Reading an antibody interface on ribosomal protein L23

The target is 50S ribosomal protein L23 from Microsporidia: MPKYHPKERLLKKDKKPPKLIANRVLATDVILFGISNERSARLMEKDNTLTFRCRTESTKLDIKSAFIELYNHEVVKVNTVNTIKGYKKAYIRLKEEGAALKVANDAGII

The starting binder is an antibody Fv: VH: EVQLVESGGDLVKPGGSLKLSCAASRFIFSAKYMSWVRQTPDKRLEWVATIKYSGRFTYYPDSVKGRFTISRDNAKNTLYLQMSSLRSEDTAMYYCARERERSMDYWGQGTSVTVSS VL: DVVMTQTPLSLPVSLGDQASISCRSSQSVLYINGDNLLHWYLQKPGQSPKVLMYKASIRASGVSDRFSGSGSGTDFTLKISRVEAEDLGVYFCSQSLELPPTFGAGTKLELK

Computed backbone of the complex, before any changes:
Amino acid sequence: MPKYHPKERLLKKDKKPPKLIANRVLATDVILFGISNERSARLMEKDNTLTFRCRTESTKLDIKSAFIELYNHEVVKVNTVNTIKGYKKAYIRLKEEGAALKVANDAGII
Amino acid sequence: EVQLVESGGDLVKPGGSLKLSCAASRFIFSAKYMSWVRQTPDKRLEWVATIKYSGRFTYYPDSVKGRFTISRDNAKNTLYLQMSSLRSEDTAMYYCARERERSMDYWGQGTSVTVSS
Amino acid sequence: DVVMTQTPLSLPVSLGDQASISCRSSQSVLYINGDNLLHWYLQKPGQSPKVLMYKASIRASGVSDRFSGSGSGTDFTLKISRVEAEDLGVYFCSQSLELPPTFGAGTKLELK
Repeated sequence: MPKYHPKERLLKKDKKPPKLIANRVLATDVILFGISNERSARLMEKDNTLTFRCRTESTKLDIKSAFIELYNHEVVKVNTVNTIKGYKKAYIRLKEEGAALKVANDAGII
Repeated sequence: EVQLVESGGDLVKPGGSLKLSCAASRFIFSAKYMSWVRQTPDKRLEWVATIKYSGRFTYYPDSVKGRFTISRDNAKNTLYLQMSSLRSEDTAMYYCARERERSMDYWGQGTSVTVSS
Repeated sequence: DVVMTQTPLSLPVSLGDQASISCRSSQSVLYINGDNLLHWYLQKPGQSPKVLMYKASIRASGVSDRFSGSGSGTDFTLKISRVEAEDLGVYFCSQSLELPPTFGAGTKLELK
């Protein structure tokens, strides 16, 4: 199966994601794009953890399920923060050692 | 490889009840939407029910709404379909299916339900 | 409900032939993210259905590159470049954009 690459980023004038159809959200509606900065890179290397921007209505379980669907890696835990800019940031710790770097490479997060 | 095994199909009279089970293995069951799909004797496929990985949200077509209940036990890796008020048009092979991106990427071998007087 | 119409309903072929199966939906299955939520399943004789293609054009794992899918919106095509004996069976298209998800009536690929 082809691997999902999160969109590089939304434009500065980003609209809220469209309201999801009540019954059947897609994994790509939950996990929006990877966050790439010095902190997220350190988390990948030292804590086997990826950082994503996610839909604000998503629960930790929604994010875990979406991640497993998109990348097919087991997830130890998901931590989330609702940022003051109005989006949800998710920290996704993977079970397999080194998997965060592998997924980041496959997903183009660098 | 993903494994899904249905059981509980039987011959029942109209108005009767039946509970189907689907044993899941070799994937993270608690992270997946699960569905029941039936194949009627004319070989047409019809979606019957879907349940979210949490177990708290369920979805049905009008043809079975109020008569069928999908449920899951994530501790036992098992999906269920409780059928009641069965009608002859419910006669079908019932498949358990795992969803991925709203497609049914793995199907069990099915369990046969016949509703006949 | 979204009606899925497959043509032909029966497709007799000789081994080595090219085969083409059409699926048309009564309304667009194109999702806002650009994905066509249209899938193909193959049910071989005596077996349960198995996913063949998802999102119109993406082959499922283990599916030969002899299979290709195309189309967008309402009109979709599945092609088999060289039919082999293991390809015989019934092909179903399905949409998953709208509840209820719905299936076509199937196209039976069979030997002449």

The site includes target Arg24 to Asp29 and a largely helical stretch from Leu61 to Glu74. Residues are numbered sequentially along each chain, and those marked VH or VL belong to the antibody. Nothing here was measured: structures and outcomes alike are computed. Each mutant is compared with the parent, the best design so far.

What happens with VH Ala31→Leu + VH Tyr33→Asn? In CDR-H1, Ala31 lies against target Ile68 and hydrogen-bonds through its backbone to target Ser65, while Tyr33 has no steady contact. The pair is predicted to be severely damaging, and no reliable binding arrangement emerges. Leucine may crowd the helix, or the lost ring may have supported nearby loops.

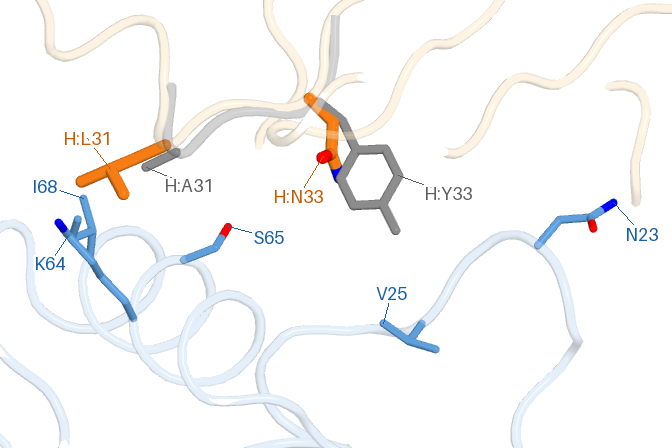
VH Ala31→Leu + VH Tyr33→Asn on the parent's pose near target Ser65 and Ile68, with old side chains gray, new ones orange and target residues blue. The close-ups each come from a single predicted structure, whose polar contacts are dashed; the discussion ignores those that don't recur across predictions.

How does VH Ser54→Asp fare, given that this CDR-H2 serine only grazes target Leu61? It is predicted to be tolerated, with no clear gain, so the parent stays. The aspartate rests against Leu61 and the binding position shifts.

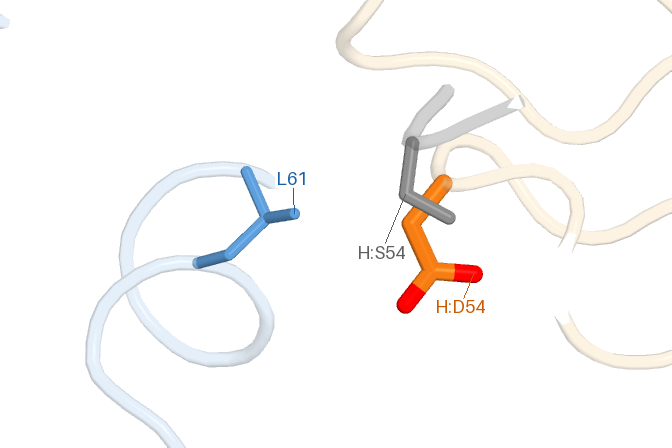
VH Ser54→Asp beside target Leu61.

What about VH Met104→Phe, at a CDR-H3 position with no steady hold on the target? The prediction is essentially unchanged, and the mutation is not kept. Phenylalanine makes no lasting contact either, which may explain the indifference, although VL Leu99 now meets target Ile21.

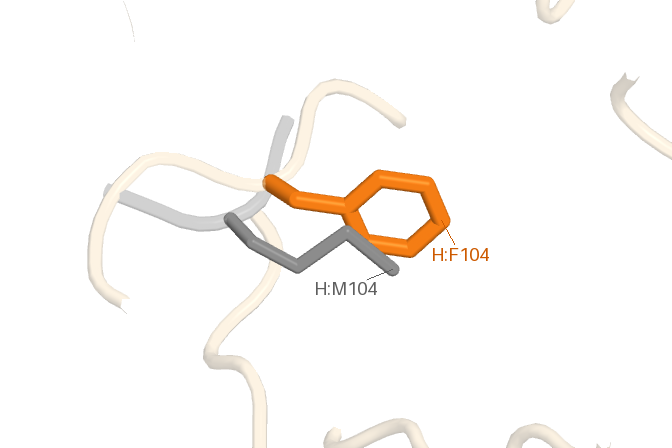
VH Met104→Phe, with no target residue close enough to draw.

What follows from VH Arg100→Thr, where the CDR-H3 arginine leans on target Glu69? This mutation is predicted to destabilize the complex, and the mutant cannot be placed with confidence. A long, positive side chain plausibly suits this acidic neighbor better than a short, neutral one.

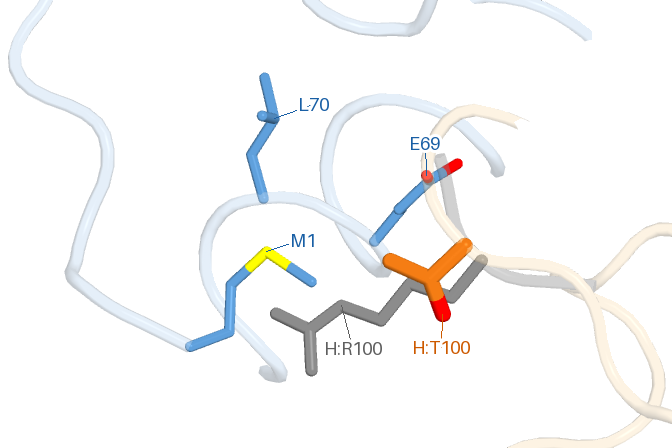
VH Arg100→Thr near target Glu69 and Leu70.

How does the complex respond to VL Tyr31→Met + VL Tyr54→Lys? Tyr31 in CDR-L1 presses on target Leu26 and Asp29 and hydrogen-bonds to the latter, while framework Tyr54 has no steady contact. Heavy damage is predicted, with no dependable pose. Methionine lacks both the ring and the hydroxyl, a likely cost, though the lysine may share the blame.

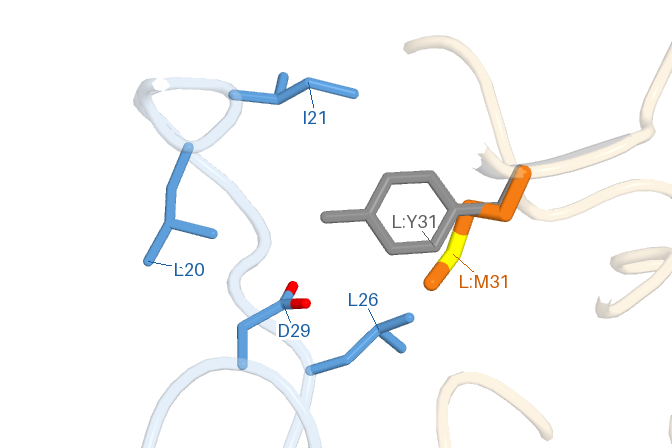
VL Tyr31→Met from this pair, laid on the parent's pose near target Leu26 and Asp29.

What does VL Leu99→Phe do at a CDR-L3 position that has no consistent target contact? It is predicted to be damaging, and the binding arrangement becomes uncertain. No lost contact explains this; perhaps the ring is too bulky for its surroundings.

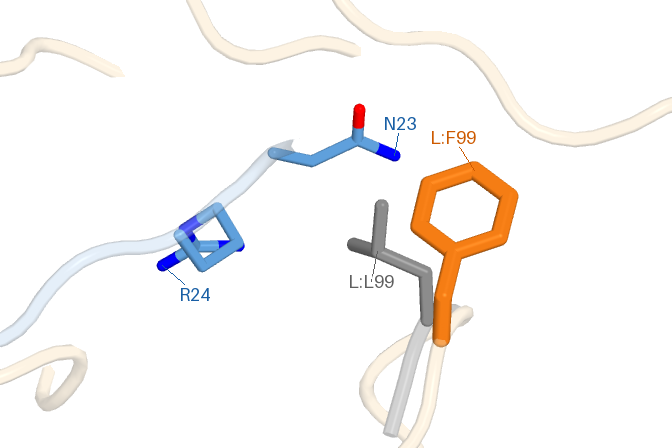
VL Leu99→Phe on the parent's pose near target Asn23 and Arg24.

And VH Lys32→Arg + VH Phe57→Lys? Lys32 in CDR-H1 just brushes target Ile68 and Glu69, and Phe57 in CDR-H2 has no steady contact. The pair is predicted to stabilize the complex greatly and becomes the new parent. Arg32 settles against Glu69, while Lys57 still has no regular partner. Elsewhere, VH Glu101 gains contact with target Leu70, and VL Leu37 with target Leu26. Arginine's broad, positive tip may suit Glu69, but neither mutation is tested alone, so the credit belongs to the pair.

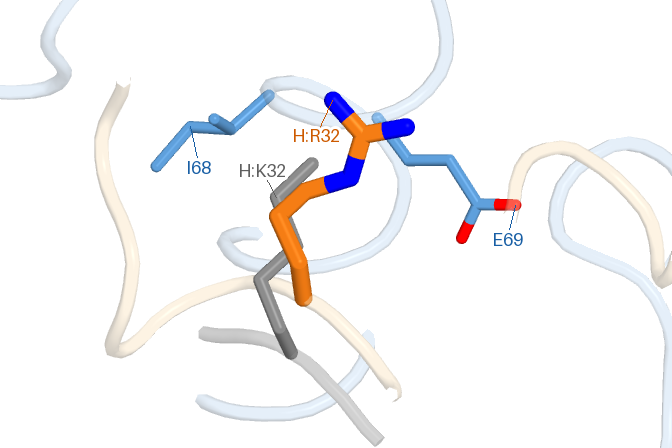
VH Lys32→Arg from this pair, beside target Ile68 and Glu69.

What comes of VH Glu99→Met, when this CDR-H3 glutamate forms a salt bridge with target Arg24? The mutation is predicted to be strongly destabilizing, and no trustworthy pose remains. Methionine offers similar length without charge, which suggests that the charge pairing is what matters.

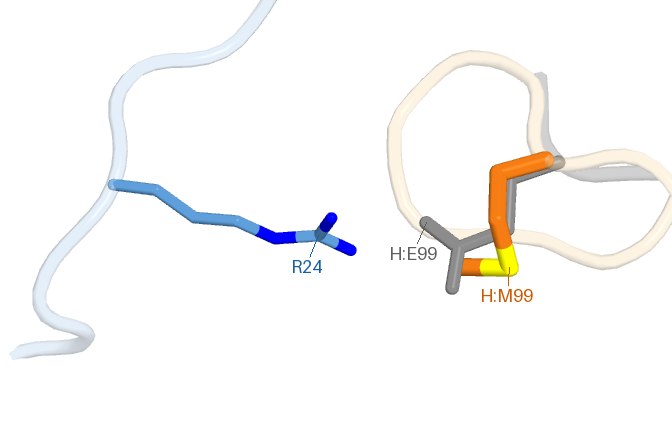
VH Glu99→Met on the parent's pose beside target Arg24.

How about VH Glu101→Arg, also in CDR-H3? The glutamate touches target Leu70 and hydrogen-bonds through its backbone to target Glu69. The predicted damage is large, with the mutant's placement unresolved. A positive charge near Glu69 might look attractive, but the longer side chain may disturb the backbone bond or repel the neighboring VH Arg100 and Arg102.

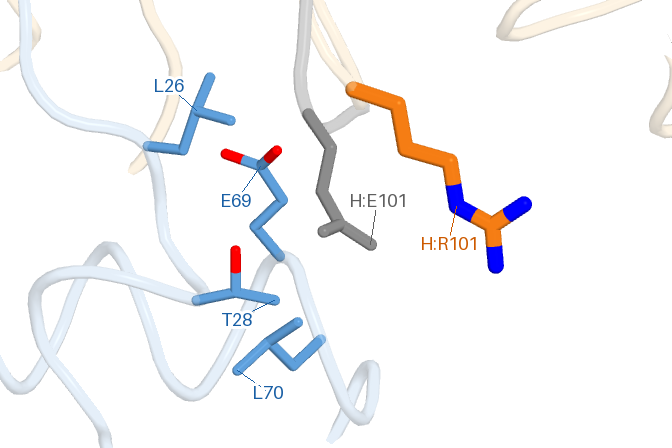
VH Glu101→Arg near target Leu26, Glu69 and Leu70.

Where does VH Ala31→Lys + VH Thr50→Ile lead? Ala31 sits against target Ile68, and Thr50 in CDR-H2 only skims target Arg24. Together they are predicted to destabilize the complex sharply, leaving no convincing pose. Both larger residues tried at VH position 31 thus accompany a loss, hinting at limited room, although each comes with a second mutation.

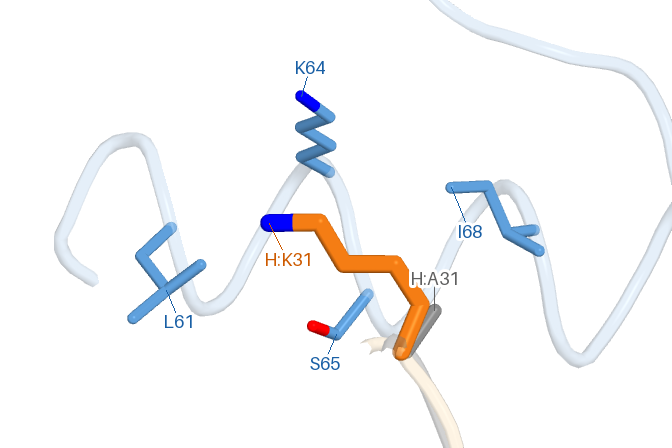
VH Ala31→Lys from this pair, laid on the parent's pose near target Ser65 and Ile68.

What is the effect of VH Tyr53→Leu + VL Asn33→Asp? Tyr53 in CDR-H2 covers target Leu61 and Ser65 and hydrogen-bonds to target Asp62, while Asn33 in CDR-L1 now lightly touches target Leu26, Thr28 and Asp29. This mutant is predicted to be badly damaging and has no well-defined pose. Leucine cannot supply the hydrogen bond, and the new aspartate may be repelled by Asp29; either could be responsible.

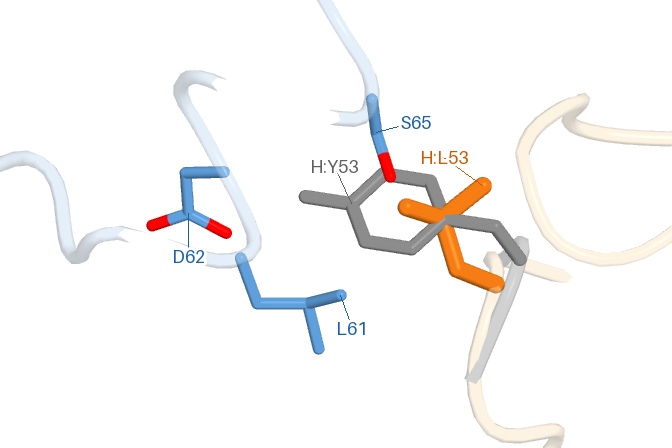
VH Tyr53→Leu from this pair, laid on the parent's pose near target Leu61, Asp62 and Ser65.

What changes with VL Leu37→Tyr + VL Lys55→Asp? Leu37 in CDR-L1 rests on target Leu26, and Lys55 in CDR-L2 has no steady contact. Marked destabilization is predicted. Tyr37 still meets Leu26 and Asp55 finds no stable partner, but VH Glu101 leaves target Leu70, touches target Ala27 and hydrogen-bonds to its backbone, and lies close to the like charge of target Glu69. That repulsion may outweigh the new bond, though which mutation brings it about is unclear.

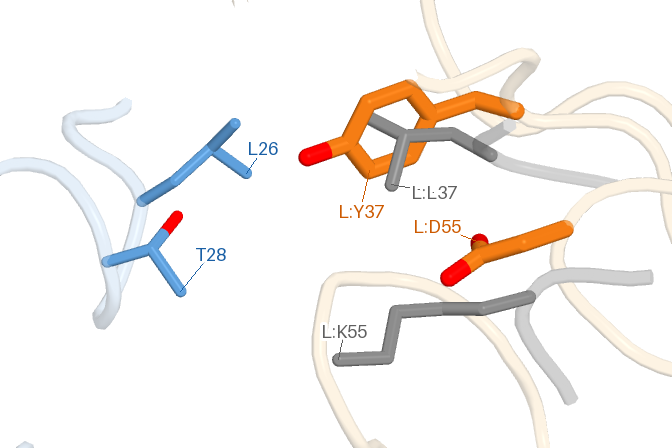
VL Leu37→Tyr + VL Lys55→Asp near target Leu26 and Thr28.

How does VH Tyr33→Met + VH Glu99→Gln turn out? In the current parent both residues engage target Arg24, Tyr33 by packing and Glu99 by its salt bridge. The combination is predicted to be very damaging, and no credible arrangement is found. Glutamine keeps glutamate's shape without its charge, so the result agrees with VH Glu99→Met, although losing the ring may contribute too.

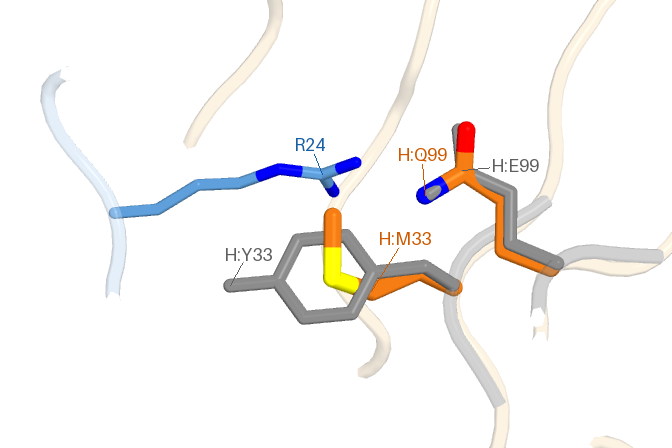
VH Tyr33→Met + VH Glu99→Gln on the parent's pose beside target Arg24.

What does VH Ser54→Asp do in this parent, where the serine has no steady target contact? Here it is predicted to be advantageous, and the mutant becomes the parent. Asp54 lies against target Leu61, as it did when the same mutation made no clear difference, so that contact alone does not explain the gain. The benefit may depend on VH Arg32 and Lys57, now present.

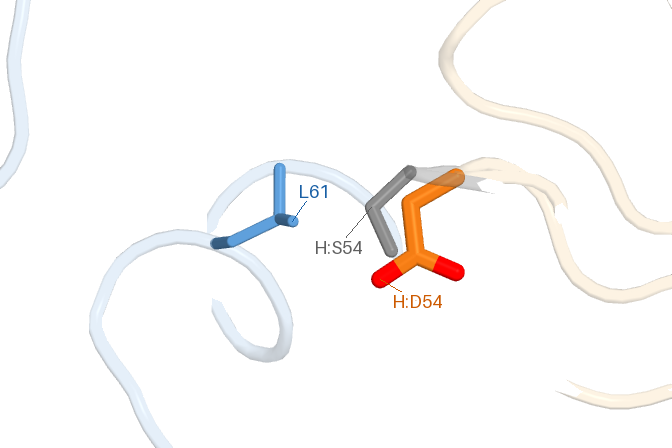
VH Ser54→Asp beside target Leu61.

What happens with VH Tyr53→Val, given that the tyrosine spans target Leu61, Asp62 and Ser65 and hydrogen-bonds to Asp62? It is predicted to destabilize the complex substantially. Valine still touches Leu61 and Ser65, but loses Asp62, and the binding position shifts. Together with the leucine mutant, this suggests that hydrophobic contact cannot replace tyrosine's reach and hydroxyl.

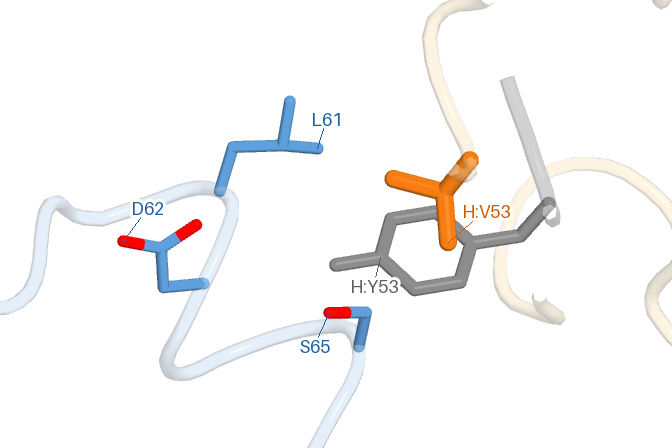
VH Tyr53→Val near target Leu61, Asp62 and Ser65.

The best design overall carries VH Lys32→Arg + VH Ser54→Asp + VH Phe57→Lys. It is predicted to be far more favorable than the start and has a confidently modelled interface.

Its sequence is: VH: EVQLVESGGDLVKPGGSLKLSCAASRFIFSARYMSWVRQTPDKRLEWVATIKYDGRKTYYPDSVKGRFTISRDNAKNTLYLQMSSLRSEDTAMYYCARERERSMDYWGQGTSVTVSS VL: DVVMTQTPLSLPVSLGDQASISCRSSQSVLYINGDNLLHWYLQKPGQSPKVLMYKASIRASGVSDRFSGSGSGTDFTLKISRVEAEDLGVYFCSQSLELPPTFGAGTKLELK

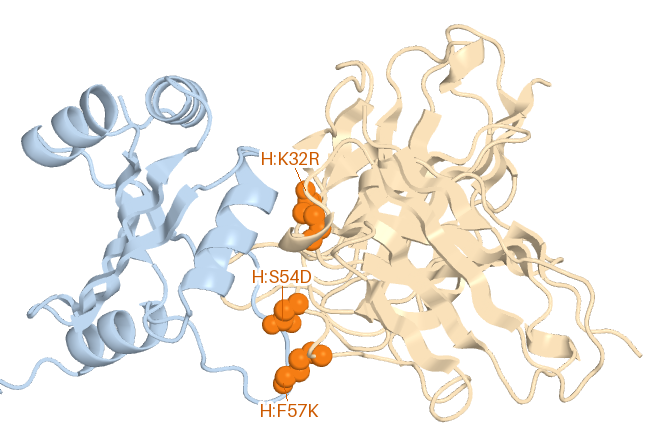
The final complex, with the target pale blue, the binder pale orange and side chains that differ from the start as orange spheres.

The predictions favor a binder that holds both parts of this site. At target Arg24, they favor a negative charge at VH position 99, with VH Tyr33, Tyr59 and Arg102 packed around the arginine. Target Leu26 and Asp29 are served by the ring and hydroxyl of VL Tyr31, with VL Leu37 alongside, though these positions are tested only in paired mutants.

Along the helix, the predictions favor tyrosine at VH position 53 to reach target Asp62, which also forms a salt bridge with the unmutated VH Lys52. Near target Ile68 and Glu69, they favor keeping VH Arg100, Glu101 and probably the small Ala31. VH Arg32 and Lys57 are favored as a pair, and in their company so is VH Asp54 against target Leu61.

The changes to avoid, on these predictions, are neutralizing VH Glu99, making VH Tyr53 aliphatic, shortening VH Arg100 to threonine, reversing the charge of VH Glu101 and enlarging VL Leu99 to phenylalanine.